Fitting a helical minibinder to a DUF3247 domain

A surface rich in alanine and proline offers a binder only small nonpolar groups to cover, and any arginines among them bring charges that need water or a partner. This was the problem posed by a site on a DUF3247 domain-containing protein from Xanthomonadaceae. All structures and binding outcomes described here came from computation, and none was measured.

Target sequence: MSRNADHVYSAPADIARLEARIASLRDDARVELSLHDGRVLRGVVAALPSLQSFYGPGDVEGLNGVLRLEEPLGGDASRVHDLWLDEIDAIRPLTALELQRPA

Starting minibinder, 85 residues: MSERLRENVERAARFVAKLEEFFEEMARNPGDYERLDRRYRELLEEFRELGRDIEDDDLSYRLIEVWLAYADLYAAWLEAWERLQ

Folding the sequences together gives this model.
Amino acid sequence: MSRNADHVYSAPADIARLEARIASLRDDARVELSLHDGRVLRGVVAALPSLQSFYGPGDVEGLNGVLRLEEPLGGDASRVHDLWLDEIDAIRPLTALELQRPA
Amino acid sequence: MSERLRENVERAARFVAKLEEFFEEMARNPGDYERLDRRYRELLEEFRELGRDIEDDDLSYRLIEVWLAYADLYAAWLEAWERLQ
């Protein structure tokens, strides 16, 4: 089981930021996520993330987490996004109607 | 306004007041890391519980906005403190 991440964290400030993001998410929540790279994604939280240990560059061990977001595409089709917690800039809860609208 | 929504607005307001009190305490006693960390973790858990109980999407969004702003401030304060040591 690979536990590799592009970024890992151990500083208290970074951990506090990651934990704050986790605390803002709930199973089955409808959310819009704004990512640091400018992407905006809408979907349902499919798996509640937790901080876990990963190996970063240079095999340095640290913390991160993976959020699974299911984006509905119409009918019963969906697209799965696996996102690192540190990619998330902002979290906005959505109504069911907002999730159904095209972006 | 429904009785449940009114109750949750009041709970959210009390939680925000606790966040404000936490930052005032941190400003007065910035070196007490263990006590501040313990209190912050209590607030984090209270936020999780409150988030599970709030069904109104607008109230939930406003609370998340406030929470993340205070959490960012806490993280920035931790960074600043580390630089000064």
């Amino acid at each position: 089981m690979s536990r590799n991440a592009d970024h890992v964290y151990s500083a208290p400030a970074d951990i506090a930021r990651l934990e704050a993001r986790i605390a803002s998410l709930r199973d089955d929540a409808r959310v819009e996520l704004s990512l640091h790279d400018g992407r905006v994604l809408r979907g349902v939280v499919a798996a509640l993330p937790s901080l876990q240990s990963f190996y970063g560059p240079g095999d340095v061990e640290g913390l991160n987490g993976v959020l699974r977001l299911e984006e509905p595409l119409g009918g019963d089709a969906s697209r799965v996004h696996d996102l690192w917690l540190d990619e998330i800039d902002a979290i906005r809860p959505l109504t069911a109607l907002e999730l159904q609208r095209p972006a | 306004m429904s009785e449940r929504l009114r109750e949750n607005v009041e709970r959210a307001a009390r939680f925000v007041a606790k966040l404000e009190e936490f930052f005032e305490e941190m400003a007065r006693n910035p070196g007490d890391y263990e006590r501040l960390d313990r209190r912050y973790r209590e607030l984090l858990e209270e936020f999780r519980e409150l988030g599970r109980d709030i069904e109104d999407d607008d109230l939930s969004y406003r609370l998340i906005e406030v929470w993340l702003a205070y959490a960012d401030l806490y993280a920035a304060w931790l960074e600043a403190w580390e630089r000064l040591q």

The site comprised a target helix, exposing residues from Pro12 to Ser24, the adjoining loop at Arg26, and a strand carrying Ile91, Arg92 and Pro93. The binder met it with its second and third helices. Each mutant was built from, and compared with, the working design, meaning the best design up to that point. Mutations always refer to the binder.

1. Combining p.Leu44Tyr in helix 2 with p.Tyr74Arg in helix 3 gave a far poorer predicted binder. Leu44 had rested against target Ala23, and Tyr74 against target Ala16. The mutant could not be placed reliably on the target. Added bulk or added charge might each have disturbed these alanine contacts, but the pair did not separate the effects.

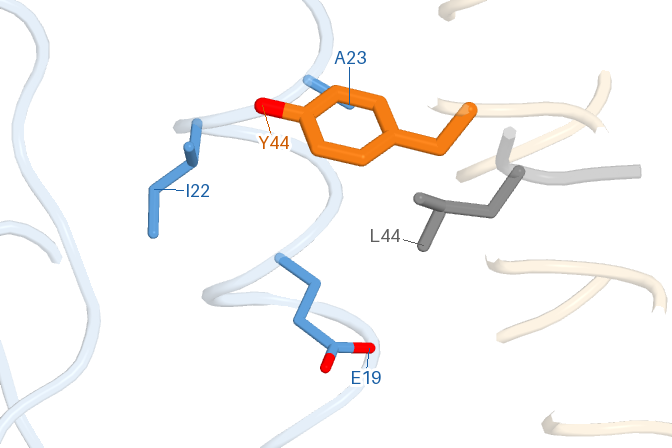
The p.Leu44Tyr site beside target Glu19, Ile22 and Ala23, with the old side chain gray, the new one orange and target residues blue. Only one of the repeated predictions is pictured each time, with dashes for its possible hydrogen bonds; the text counts only contacts that most of the models share.

2. The helix 2 mutation p.Gly51Ser made a poorer predicted binder. Serine, like glycine, only grazed target Arg26, while binder Ile64 lost touch with target Ser24. A small shift between the helices was possible, but the contacts gave no clear cause.

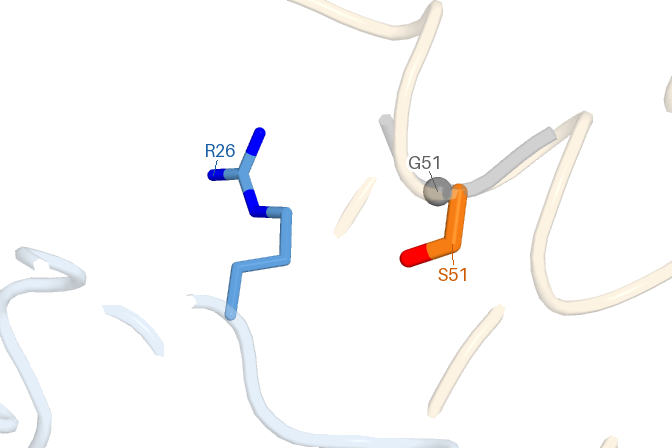
The p.Gly51Ser site beside target Arg26.

3. With p.Leu78Val in helix 3, the mutant was a poorer predicted binder. Valine still met target Pro12 and Ala13. Binder Glu82 gained contact with Pro12, and binder Glu79 drew away from target Ala13 and Asp14. The shorter side chain probably covered the patch less fully.

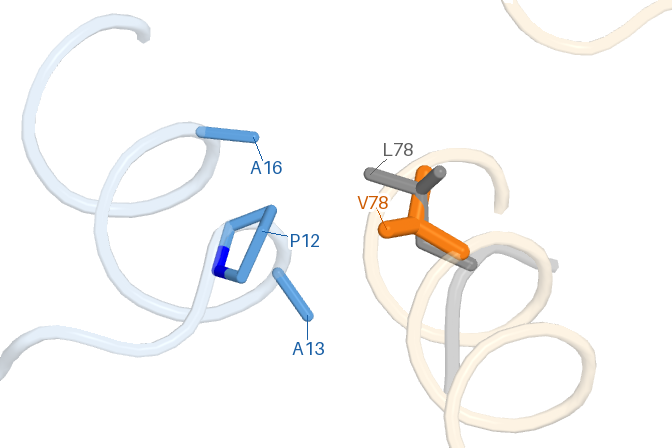
The p.Leu78Val site with target Pro12, Ala13 and Ala16.

4. The helix 3 pair p.Asp57Leu and p.Ala75Asp produced a far poorer predicted binder, with no dependable bound arrangement. Asp57 had formed a salt bridge with target Arg30 and touched Thr95, while Ala75 had fitted against target Ala13 and Arg17. Burying a carboxylate in alanine's place could have been costly, although neither mutation was tested alone.

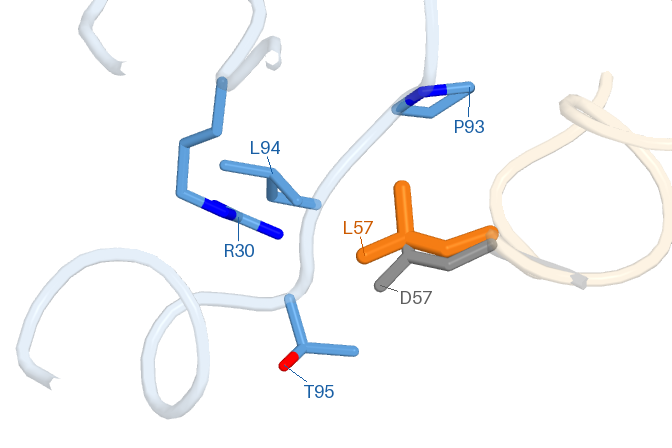
The p.Asp57Leu mutant overlaid on the working design's pose, near target Arg30, Pro93, Leu94 and Thr95.

5. The mutant carrying p.Arg41Ile in helix 2 and p.Glu79Val in helix 3 was a far poorer predicted binder, and its position on the target was uncertain. Arg41 had paired with target Glu19, and Glu79 with target Arg17. Nonpolar replacements could supply neither salt bridge, which plausibly contributed.

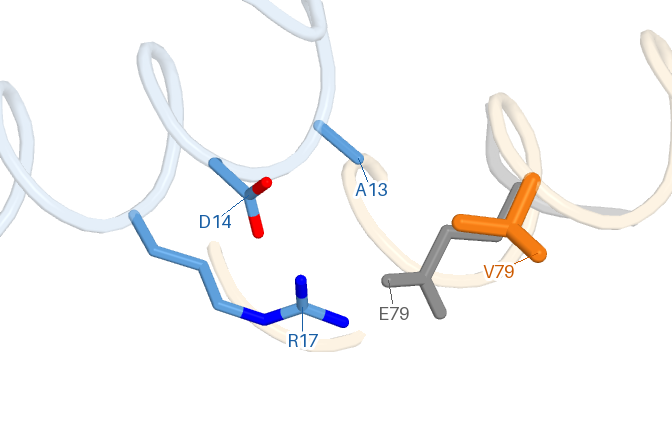
The p.Glu79Val mutant overlaid on the working design's pose, near target Ala13, Asp14 and Arg17.

6. Introducing p.Gly51Glu with p.Tyr74Ile yielded a far poorer predicted binder. Glu51 merely brushed target Arg26, and Ile74 did not maintain tyrosine's contact with target Ala16. Binder Tyr40 reached Ala16 instead, and binder Asp72 paired with target Arg21, but contacts with target Pro12 and Ser24 were lost. The interface had apparently shifted, through either mutation or both.

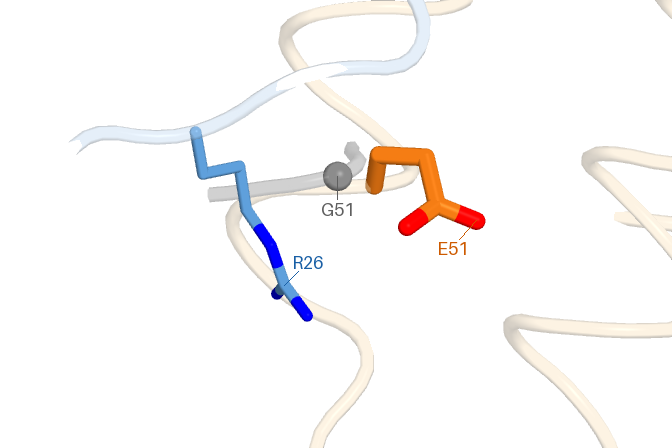
The p.Gly51Glu site near target Arg26.

7. On its own, p.Tyr74Arg gave a poorer predicted binder. Arginine scarcely reached target Ala16, and binder Arg48, Trp67 and Leu78 lost their packing against target Ala23, Ala20 and Pro12, respectively. A flexible, charged chain seemed a weak substitute for the ring. The decline was milder than in mutant 1, suggesting that p.Leu44Tyr had done additional harm there.

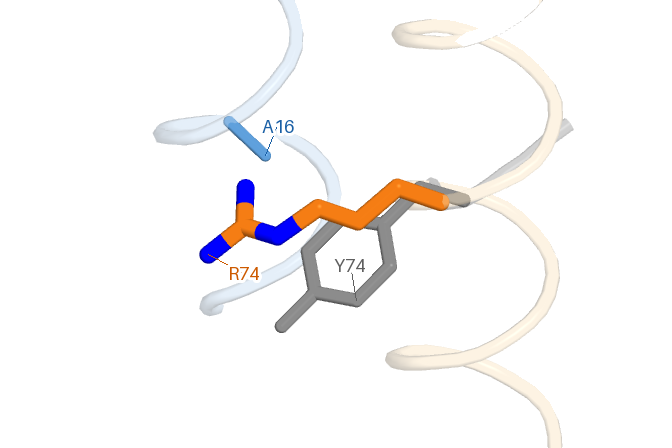
The p.Tyr74Arg site opposite target Ala16.

8. Shortening a helix 3 side chain by p.Ile64Val left a poorer predicted binder. Isoleucine had spanned target Ser24 and Pro93, whereas valine reached only Pro93. Binder Leu68 took up contact with Ser24, and binder Ala75 parted from target Ala13. Isoleucine's extra carbon apparently helped bridge the target's helix and strand.

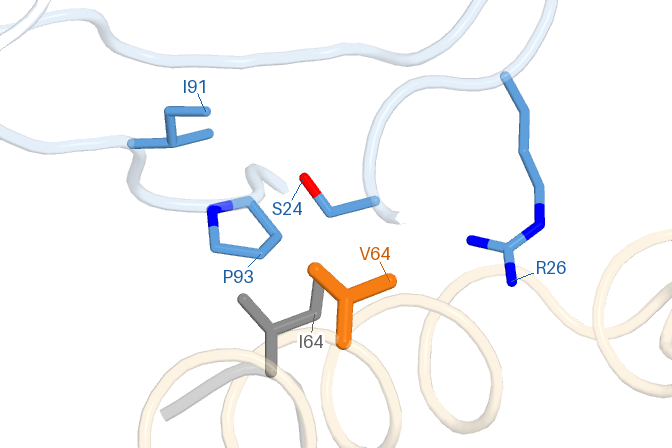
The p.Ile64Val site among target Ser24, Arg26, Ile91 and Pro93.

9. Together, p.Ser60Leu and p.Ala76Asp in helix 3 made a far better predicted binder. Ser60 had only skirted target Arg26 and Pro93, but leucine lay against the proline ring. Ala76 had hardly met target Arg17, but aspartate formed a salt bridge with it. Binder Tyr74 lost contact with target Ala16, and binder Glu79 moved away from target Ala13 and the like-charged Asp14. Both new residues suited their neighbours chemically, so neither could take sole credit. This mutant became the working design.

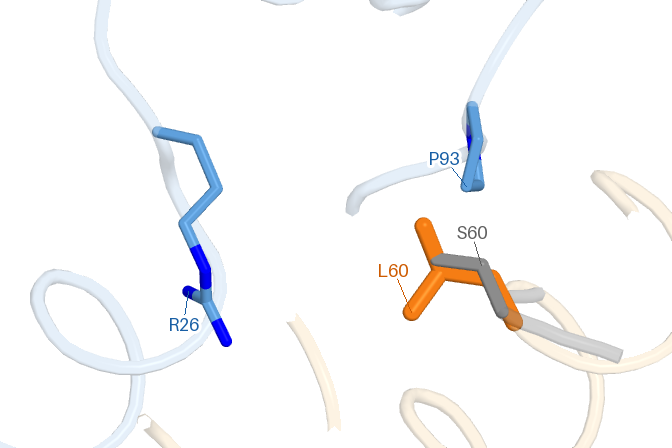
The p.Ser60Leu site beside target Arg26 and Pro93.

10. A poorer predicted binder resulted from p.Arg48Trp in helix 2. Arg48 had combined packing against target Ala23 with a backbone hydrogen bond to target Arg26. Tryptophan kept only the packing, so the missing hydrogen bond was a likely cause.

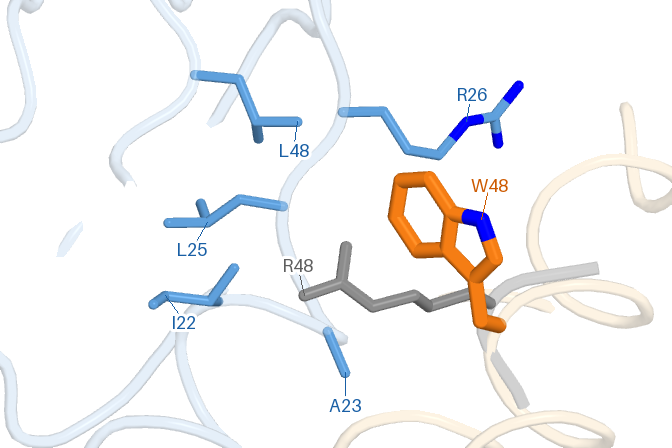
The p.Arg48Trp site with target Ile22, Ala23, Leu25 and Arg26.

11. The mutant with p.Asp76Glu and p.Glu79Asn was about as good a predicted binder as the working design, and was not kept. Glu76 preserved the salt bridge to target Arg17. Asn79 gave up its own and only grazed target Ala13, while binder Asp72 engaged Arg17. Neighbouring carboxylates thus seemed able to stand in for one another.

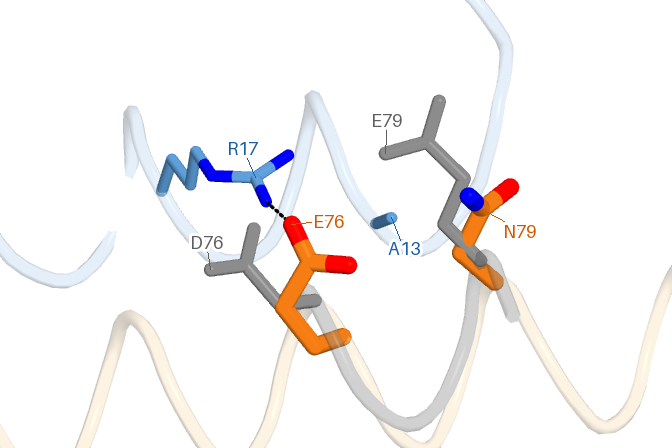
The p.Asp76Glu and p.Glu79Asn sites near target Ala13 and Arg17.

12. Enlarging a helix 3 ring by p.Tyr61Trp gave a far poorer predicted binder. Tyrosine had lain across target Arg92 and Pro93, whereas tryptophan met Ile91 and Pro93. Binder Leu68 gained target Ser24, but binder Phe47, Arg48 and Leu60 lost their packing against target Ser24, Ala23 and Pro93, respectively. The larger ring probably levered its neighbours out of place.

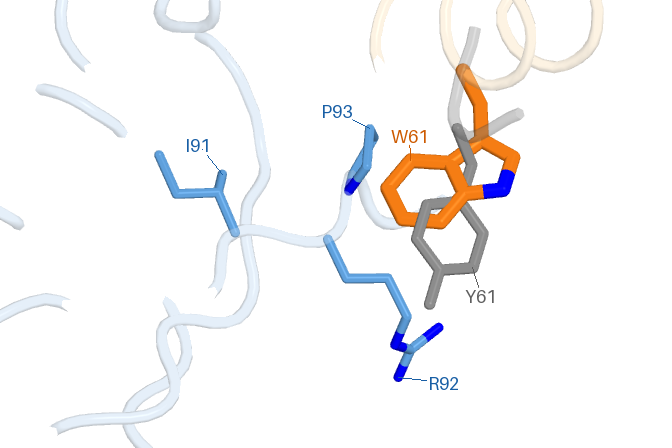
The p.Tyr61Trp site against target Ile91, Arg92 and Pro93.

13. The mutation p.Asp57Ser produced a better predicted binder. In the working design, Asp57 no longer formed its original salt bridge and only skimmed target Arg30, Pro93, Leu94 and Thr95. Serine lay just as loosely by the last three. No new contact explained the gain, although removing a poorly paired charge may have helped. Ser57 joined Leu60 and Asp76 in the working design.

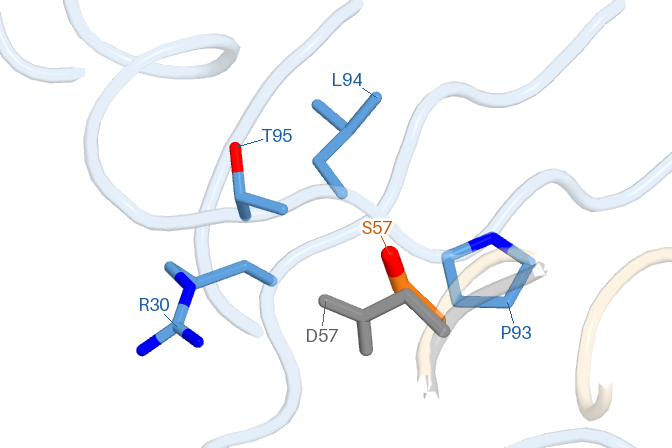
The p.Asp57Ser site near target Arg30, Pro93, Leu94 and Thr95.

14. With p.Tyr61Arg, the design was a poorer predicted binder. Arginine retained contact with target Arg92 and Pro93, adding a hydrogen bond to the Pro93 backbone and a salt bridge to target Glu98. However, it placed positive charge beside Arg92, and binder Leu68 and Asp72 released target Arg21. These costs apparently outweighed the new polar bonds.

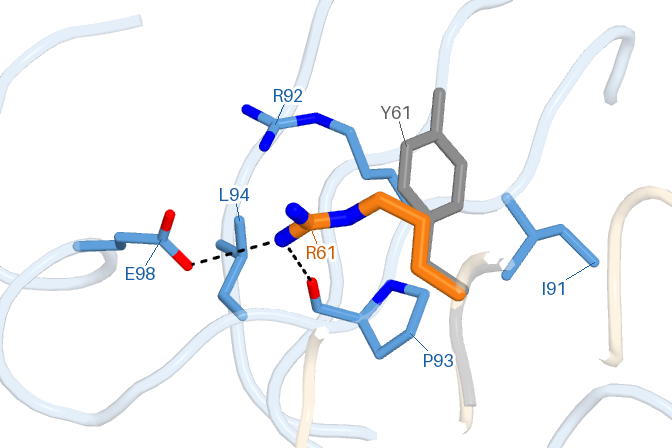
The p.Tyr61Arg site with target Arg92, Pro93 and Glu98.

15. The single mutation p.Tyr74Asp made a far poorer predicted binder, for which no trustworthy complex emerged. Tyr74 had again been covering target Ala16 in the working design. Since mutants with arginine or isoleucine here had also fared badly, the position probably needed the reach and broad face of a ring.

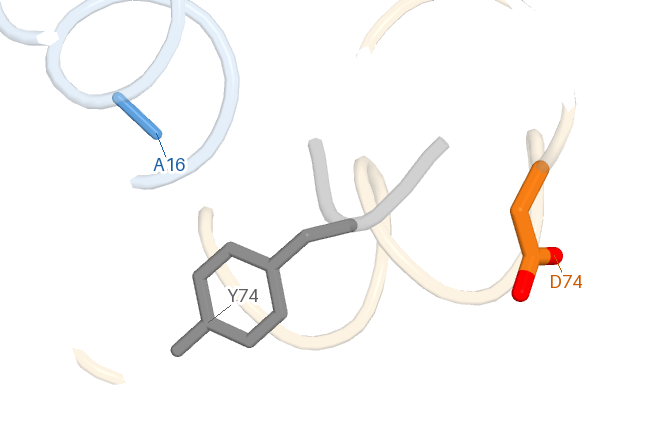
The p.Tyr74Asp mutant overlaid on the working design's pose, opposite target Ala16.

16. After p.Leu78Ile, the mutant was neither a better nor a poorer predicted binder, and leucine stayed. Isoleucine kept target Ala13 but lost Pro12, while binder Glu79 approached target Ala13 and Asp14. Taken with the valine mutant, this suggested that side-chain size mattered more than branching.

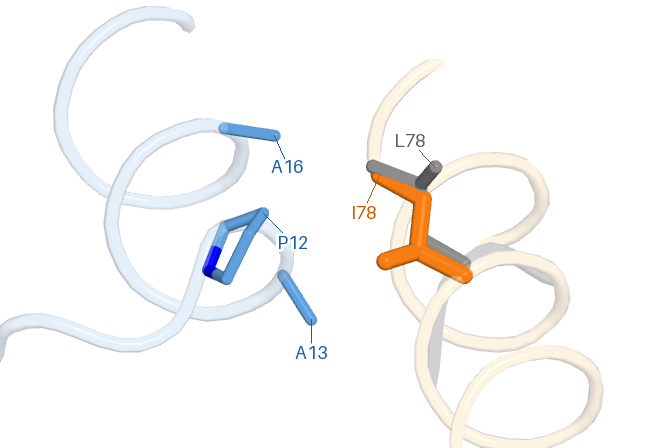
The p.Leu78Ile site beside target Pro12, Ala13 and Ala16.

17. Pairing p.Arg41Lys with p.Leu60Phe gave a comparable predicted binder, and the working design was unchanged. Lysine failed to sustain arginine's salt bridge with target Glu19, whereas phenylalanine kept leucine's contact with target Pro93 and extended to Arg26. A loss and a gain may have cancelled, or both may have been minor.

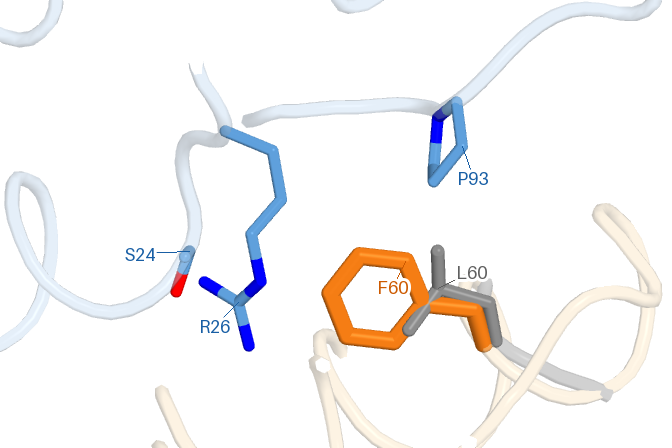
The p.Leu60Phe site among target Ser24, Arg26 and Pro93.

The best design overall was mutant 13, carrying p.Asp57Ser, p.Ser60Leu and p.Ala76Asp. It was a far better predicted binder than the starting design, and its interface was modelled with confidence.

Final sequence: MSERLRENVERAARFVAKLEEFFEEMARNPGDYERLDRRYRELLEEFRELGRDIEDSDLLYRLIEVWLAYADLYADWLEAWERLQ

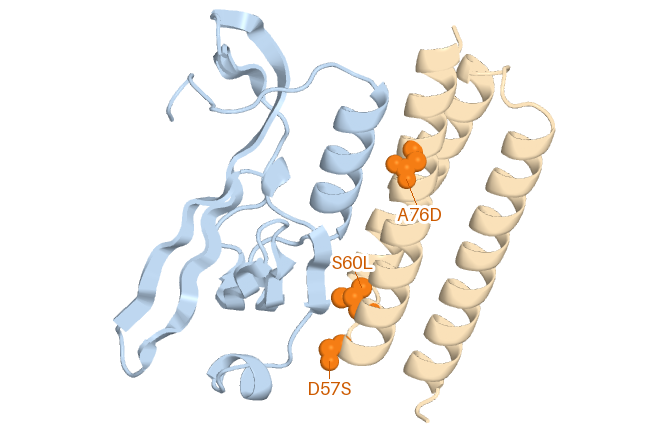
The final complex, with the target pale blue, the binder pale orange and side chains that differ from the start as orange spheres.

For this target, the predictions favored close nonpolar cover bordered by matched charges. Target Pro93 was best served by binder Leu60, Tyr61 and Ile64, with phenylalanine apparently tolerated at 60. Along the target helix, binder Leu44, Phe47 and Arg48 covered Ala23, Trp67 and Leu68 covered Ala20, Tyr74 covered Ala16, and leucine or isoleucine at 78 met Ala13. Acidic side chains at binder positions 72, 76 and 79 suited target Arg21 and Arg17, while Arg41 paired with target Glu19 and Arg48 hydrogen-bonded to target Arg26. Small, neutral serine was preferred to aspartate at binder position 57.

The predictions argued against shortening binder Ile64 or Leu78, putting tryptophan at 48 or 61, placing a charge at 61 or 74, and replacing Gly51 with serine. Evidence for keeping Leu44 and Ala75 came only from paired mutations and was less secure. A new contact was of little predicted value when it came at the expense of the surrounding fit.